Client: The target is a putative transcriptional regulator from Phyllobacterium: MTNTLHHPSPEEITLPAVLAALGDETRLAIISMLARFGEDERNMTCSYFLSLGSKTALSYHIGKLREAGIIHVRPEGTKRLLSLRRTDLENRFPGFLASILASAEQLAPGAASSSNEFPEQSGLQS

The starting nanobody, numbered sequentially along the chain, is: QVQLVESGGGSVQAGGSLRLSCAASGYTYDIFSMAWFRQAPGKGDERVAVITDWIDYTNYADSVKGRFTISQDNAKNTVYLQMNSLKPEDTALYYCASLVLLEDNQFSLNWGQGTQVTVSS

Structure prediction before any mutation:
Amino acid sequence: MTNTLHHPSPEEITLPAVLAALGDETRLAIISMLARFGEDERNMTCSYFLSLGSKTALSYHIGKLREAGIIHVRPEGTKRLLSLRRTDLENRFPGFLASILASAEQLAPGAASSSNEFPEQSGLQS
Amino acid sequence: QVQLVESGGGSVQAGGSLRLSCAASGYTYDIFSMAWFRQAPGKGDERVAVITDWIDYTNYADSVKGRFTISQDNAKNTVYLQMNSLKPEDTALYYCASLVLLEDNQFSLNWGQGTQVTVSS
């Protein structure tokens, strides 16, 4: 019985691969949402995840983040357990994740749409 | 462990209505968000509607706005999709999804198996 997906070991995580994976508005939104999980009980992160795209699109983006070593994905039948690899990324690139997350928070639908922009969902596709 | 079961699919003539249900069982953690997706034959899949009821958030695909309504009954751990003014292009396998926060700061992203909706002209 194996529910294993390949993840790079911490030593296999490279900055070019991480930067390439993060060069996408949807993937930046995903990691911003994962990073804010549990910080505020009324955090809107969950509501934006399911509105970011189709199942096929979400699976693709999750795969790109996993292959780069940014997130851990554990498949269990019809579900996926998702988390940021914070410790690994901080050990490899001190201060990098914090800087990226601060910038990416402006791309999250709630943060970017403080009543000055329409439509916020179409920006993630362009 | 959350398990999602859809029901309420079937065949209807254009202009008709259907109500889909998605029941979540094995609930041991808060369900933060639920959604309906659809997969039409020979086409890519599409997000239809999202609800995060405890913050009063809903979101709809442009193709269904004004015709479909997502709602949730927390007492029954069930999400619904009321589909009015159905069109042949709404023909698809409709399936639900849930996002659950686990205790160790993990998300559980769960998918249902789907219920077929067929709209004839």

Consultant: The structures are computed, and each effect on binding is a prediction from how a model rates the interface, not a measurement.

Client: What does T52Y/L109S do to the binder?

Consultant: Thr52 in CDR2 rests on the target's Ser47. Leu109 in CDR3 packs against target Phe49 and shares a backbone hydrogen bond with Arg80. The mutant ranks far lower than the start, with no reliable placement on the target. Serine may leave Phe49 uncovered, but either swap could be responsible.

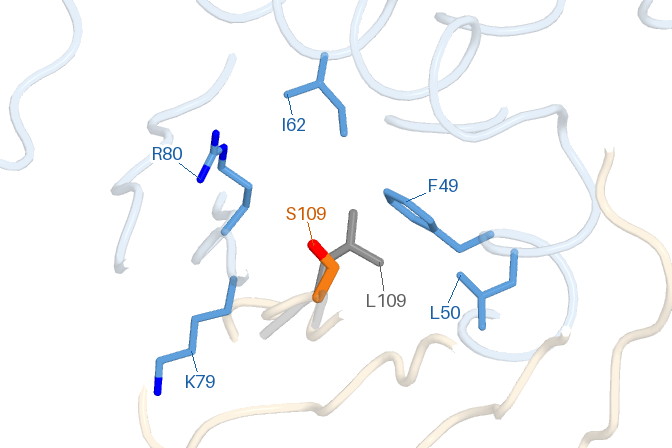
L109S overlaid on the earlier pose near target Phe49 and Arg80, with the old side chain gray, the new one orange and the target's residues blue. Dashes in these pictures mark polar contacts in a single prediction; the description keeps to bonds found in a majority of the models.

Client: And N59S/L109V?

Consultant: Asn59 in CDR2 only grazes target Ser51 and Gln121, while Leu109 covers Phe49. This also ranks far lower and finds no convincing pose. With Asn59 so peripheral, I suspect the shorter valine cannot reach as leucine does.

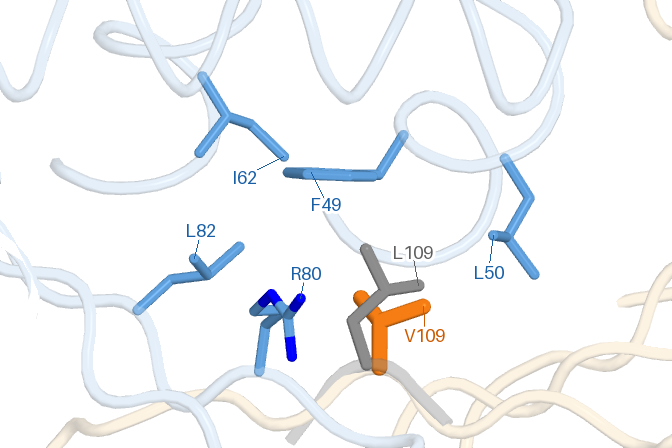
L109V overlaid on the earlier pose, beside target Phe49, Leu50 and Ile62.

Client: What about F32I/T52I?

Consultant: Phe32 in CDR1 leans on target Cys46, and Thr52 on Ser47. The pair ranks higher and becomes the running best. Ile32 touches Cys46 and Ser47, while Ile52 reaches Ser47 and Tyr48. The binder's Arg47 and Ala97 also pick up target Ser51 and Leu50, though some other packing is lost. Compact hydrophobic side chains plausibly seat better on this loop, but neither swap can be credited alone.

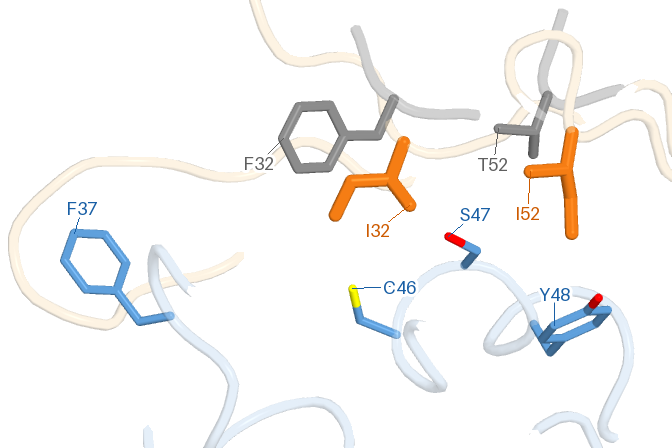
F32I/T52I with target Cys46, Ser47 and Tyr48.

Client: How does N105R compare with that?

Consultant: Asn105 in CDR3 lies against target Phe37. The ranking is essentially unchanged, so the swap is not kept. The binder adopts a different pose, with Arg105 near the target's Arg42, where like charges are unlikely to help.

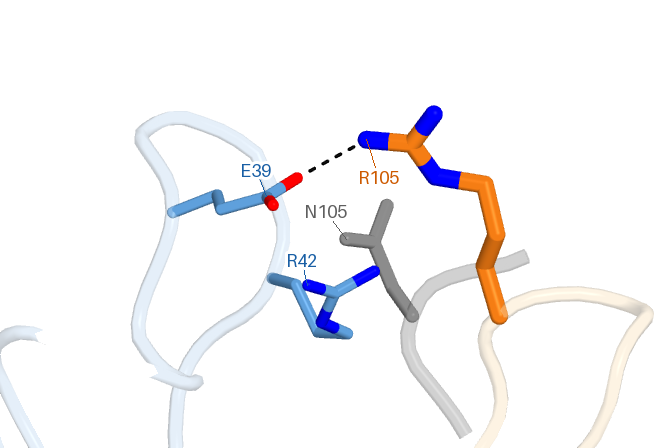
N105R near target Glu39 and Arg42, with the old binder overlaid on the new pose.

Client: What happens with I55A/L109S?

Consultant: Ile55 in CDR2 packs on target Tyr48, and Leu109 on Phe49. The mutant falls far below the running best, without a dependable pose. Both swaps take hydrophobic surface away from an aromatic ring, so both may cost something.

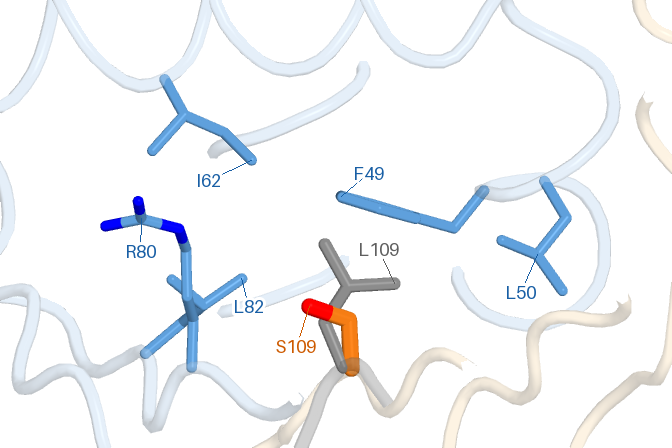
L109S overlaid on the earlier pose, among target Phe49, Ile62 and Leu82.

Client: And L109F by itself?

Consultant: It replaces that same leucine, which meets target Phe49 and Arg80. It ranks far lower, and no trustworthy complex emerges. Here position 109 alone is responsible. Phenylalanine is hydrophobic too, so the site probably demands leucine's size and shape.

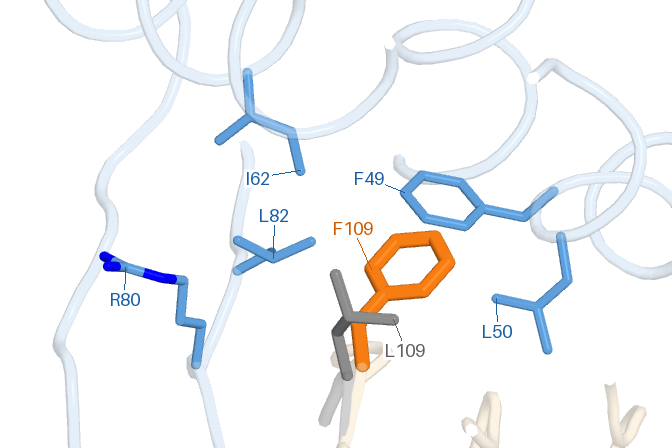
L109F overlaid on the earlier pose, facing target Phe49, Leu50 and Ile62.

Client: What does I32Y/Q106H give?

Consultant: Ile32 sits on target Cys46 and Ser47, and Gln106 in CDR3 skims the strand from Leu81 to Ser83. The ranking drops steeply and the pose is uncertain. Tyrosine may be too bulky at 32, though the starting phenylalanine does dock, and the histidine could equally be the cause.

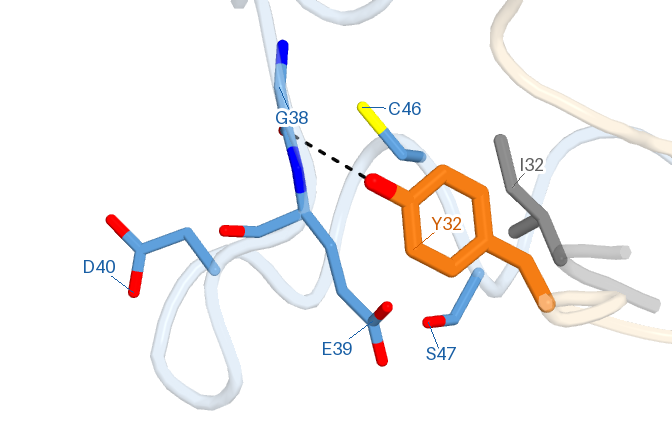
I32Y with target Glu39, Cys46 and Ser47.

Client: How about I52F/L109V?

Consultant: Ile52 contacts target Ser47 and Tyr48, while Leu109 lies on Phe49. This ranks far lower, with no settled binding position. That fits the other Leu109 replacements, so it says little about phenylalanine at 52.

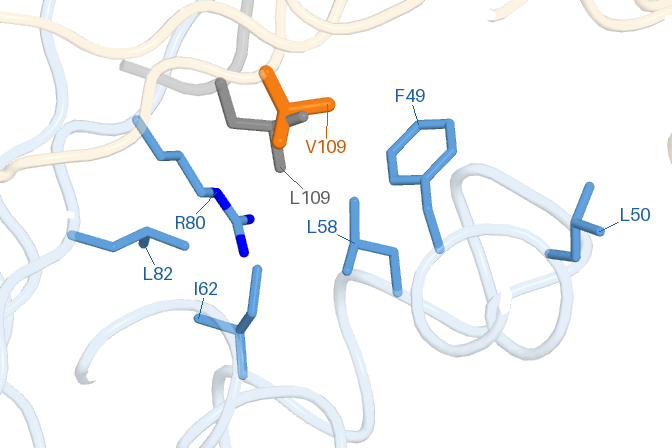
L109V among target Phe49, Leu58 and Ile62.

Client: And V50E/N105V?

Consultant: Val50 in CDR2 lightly touches target Leu50 and Ser51, and Asn105 meets Phe37. The mutant lands far lower, lacking a credible pose. Burying a charge beside the target's leucine could be costly, although the effect of Val105 cannot be separated out.

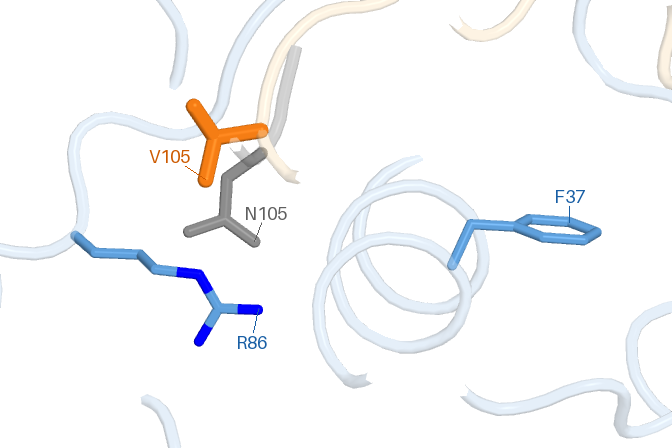
N105V with target Phe37 and Arg86.

Client: What comes of V50Y/I52L?

Consultant: Val50 brushes target Leu50 and Ser51, and Ile52 rests on Ser47 and Tyr48. Together the swaps rank far lower. Tyr50 only grazes target Ser47 and Leu50, Leu52 hardly reaches Ser47, and the binder's Tyr57 loses Tyr48. The altered shapes seem to hold CDR2 away from that ring.

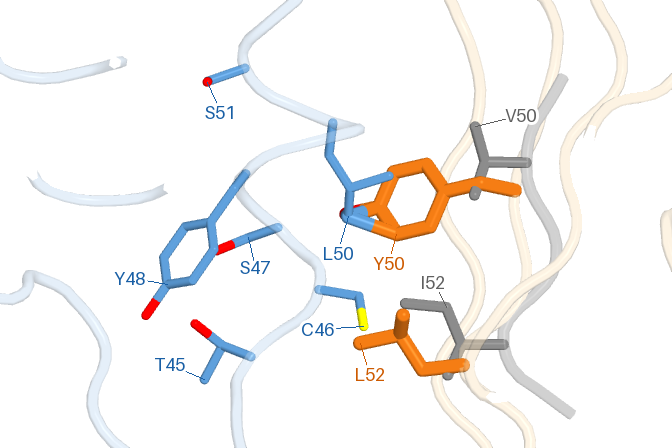
V50Y/I52L beside target Ser47, Tyr48, Leu50 and Ser51.

Client: What about S33E/I55R?

Consultant: Ser33 in CDR1 has only faint contact with target Ser47 and Leu50, and Ile55 packs on Tyr48. This mutant ranks higher and takes over as the running best. Glu33 packs along Tyr48, Phe49 and Leu50 and hydrogen-bonds to the backbone of Phe49 and Leu50. Arg55 keeps the Tyr48 packing and adds a hydrogen bond to it, while Ile32 and Ile52 let go of Ser47.

Client: Why would a charge suit that spot?

Consultant: Target Phe49 and Leu50 begin a short helix, where backbone NH groups typically lack partners, and a carboxylate can cap them. That is a likely contribution, but Arg55 may share the credit.

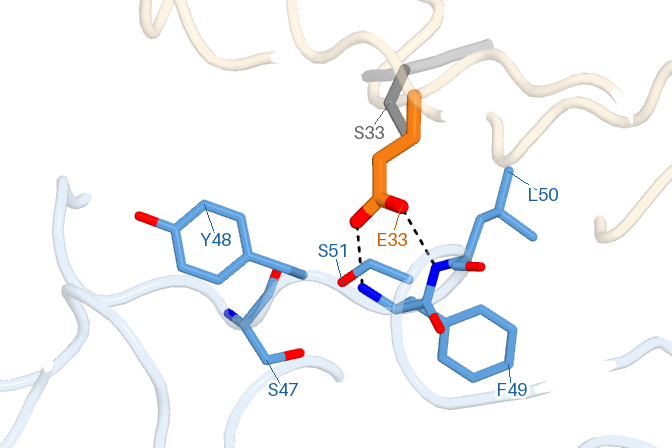
S33E with target Tyr48, Phe49 and Leu50.

Client: What does Q106L do on that background?

Consultant: Gln106 now packs against target Leu81. The swap ranks higher, giving a new running best. Yet Leu106 only skims Leu81 through Ser83, so its own contacts don't explain the gain. The binder's Asn105 gains a hydrogen bond to the backbone of target Leu84, while Arg55 loses its bond to Tyr48. The benefit may come from how CDR3 settles.

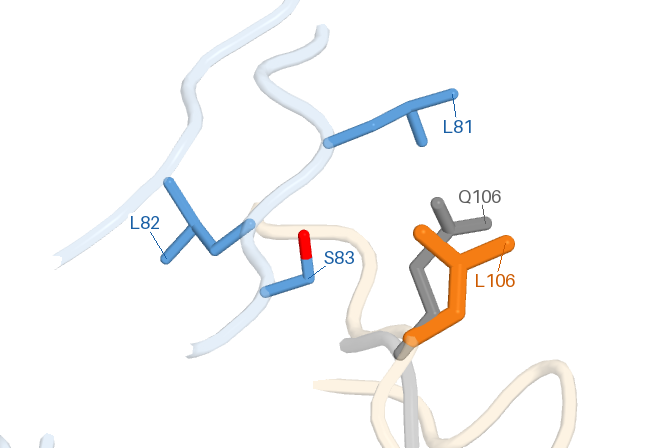
Q106L alongside target Leu81, Leu82 and Ser83.

Client: And L106N/F107M?

Consultant: Leu106 lightly touches that strand. Phe107 packs on target Met33, Leu34 and Phe37 and bonds backbone to backbone with Leu82. The mutant ranks far lower. Met107 keeps all of those but Met33, and Asn106 makes little contact. The binder also loses Asn105's bond to Leu84, Trp54's packing on Phe37 and Leu99's on Met33. Methionine may fill this hydrophobic patch less well than a ring, though Asn106 could contribute.

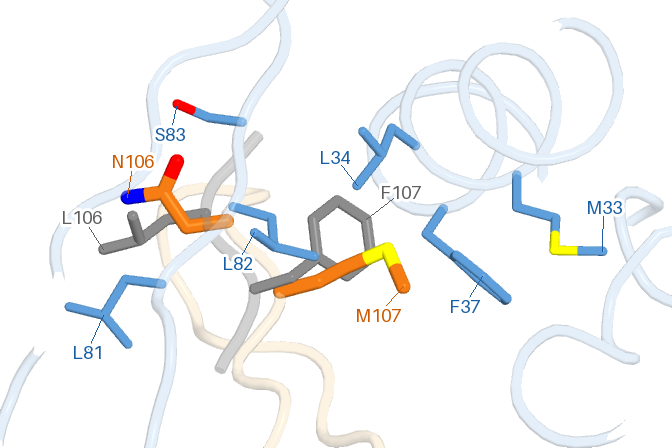
L106N/F107M with target Met33, Leu34, Phe37 and Leu82.

Client: How does L102N fare?

Consultant: Leu102 in CDR3 just reaches target Leu81. Even so, the swap ranks far lower. Asn102 makes the same faint contact, but the binder's Trp54 leaves Phe37 and Asn105 loses its bond to Leu84. Perhaps the leucine supports the loop's shape.

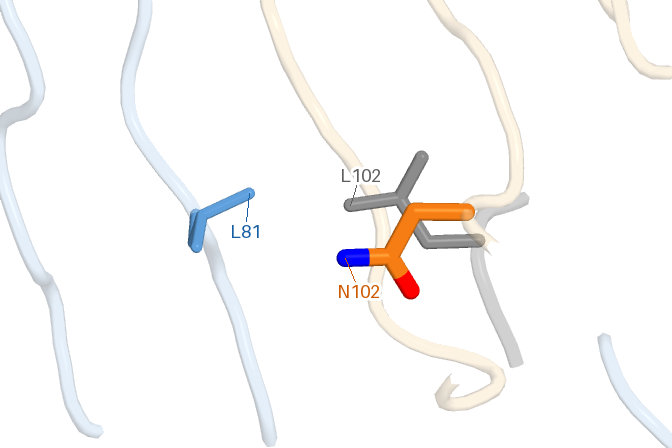
L102N next to target Leu81.

Client: What about Y57I/S108L?

Consultant: Tyr57 in CDR2 packs on target Tyr48, and Ser108 in CDR3 brushes Lys79 through Leu81. It ranks about level with the running best and is not carried forward. Ile57 touches Tyr48, Asn116 and Phe118, Leu108 packs on Lys79 and Leu81, and the binder's Asn110 bonds to Thr78. These extra contacts bring no predicted gain in binding, and the structure doesn't show why.

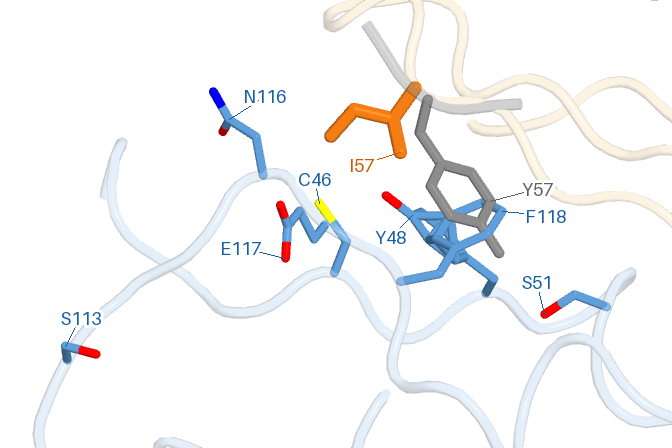
Y57I with target Tyr48, Asn116 and Phe118.

Client: And L99G/L101Y?

Consultant: In CDR3, Leu99 packs on target Met33 and Phe49, and Leu101 on Phe37. The result ranks far lower. Tyr101 still meets Phe37, but Gly99 only grazes Leu50. Despite some new contacts elsewhere, the binder's Ile32 and Val50 lose their packing and Asp45 loses its bond to Ser54. Glycine probably leaves a hollow and loosens the loop, though the tyrosine may also matter.

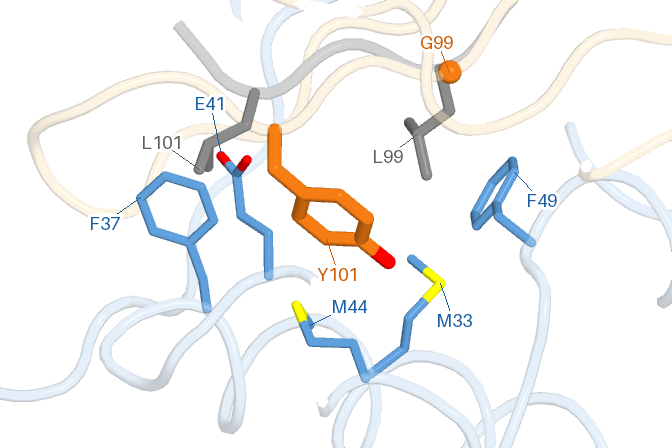
L99G/L101Y with target Met33, Phe37 and Phe49.

Client: What does Y57I/L99S do?

Consultant: Tyr57 rests on target Tyr48, and Leu99 spans Met33 and Phe49. This ranks far lower too. Ile57 has no stable contact, and Ser99 retains Phe49 but not Met33. A few contacts form elsewhere, but framework Asp45 loses its hold on target Ser54 and Lys55. Since Y57I is tolerated alongside S108L, shrinking Leu99 is the likelier cause.

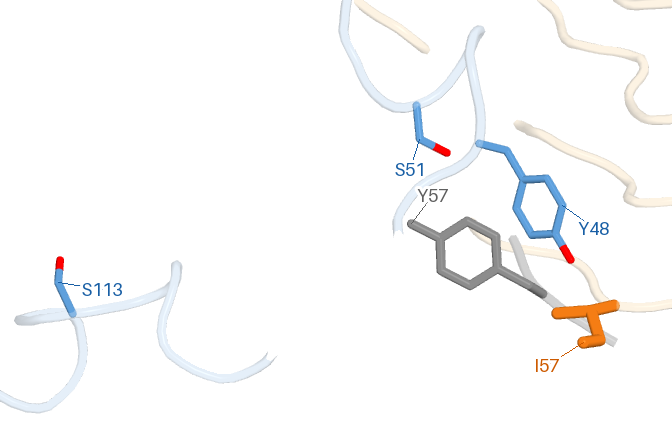
Y57I with target Tyr48, Ser51 and Ser113.

Client: Which design is best overall?

Consultant: The one carrying F32I/S33E/T52I/I55R/Q106L, which ranks far higher than the start and has a confidently predicted interface: QVQLVESGGGSVQAGGSLRLSCAASGYTYDIIEMAWFRQAPGKGDERVAVIIDWRDYTNYADSVKGRFTISQDNAKNTVYLQMNSLKPEDTALYYCASLVLLEDNLFSLNWGQGTQVTVSS

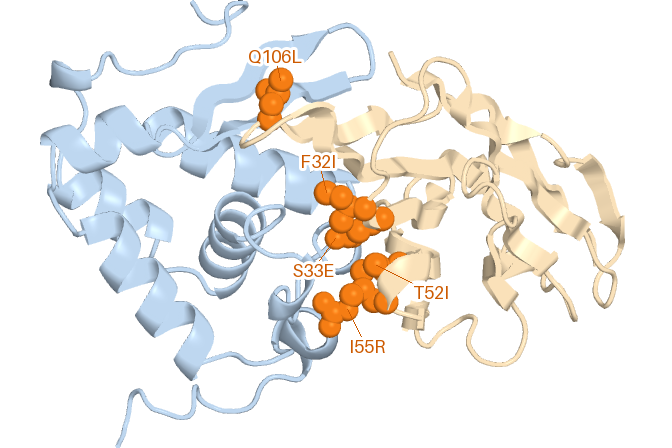
The final complex, target pale blue and binder pale orange, with side chains that differ from the start as orange spheres.

Client: So what does this target want from a binder?

Consultant: The predictions favor a well-fitted hydrophobic CDR3: Leu109 on target Phe49, Leu99 on Met33 and Phe49, and Phe107 on Met33, Leu34 and Phe37. Backbone bonds from binder positions 107, 109 and 111 to target Leu82, Arg80 and Thr78 line the strand edge. Leucine is also favored at 102 and 106, despite little direct contact.

The best design pairs isoleucines at 32 and 52 with target Phe37 and Tyr48, respectively. Its polar groups have backbone partners on the target: Glu33 at Phe49 and Leu50, Arg55 at Met44 and Thr45, Asn105 at Leu84, and Asp45 at Lys55 and Thr56.

The predictions argue against replacing Leu109 or making position 102 polar. On evidence from paired swaps only, they also discourage shrinking Leu99, trading away Phe107's ring, or putting charge or bulk at the binder's position 50.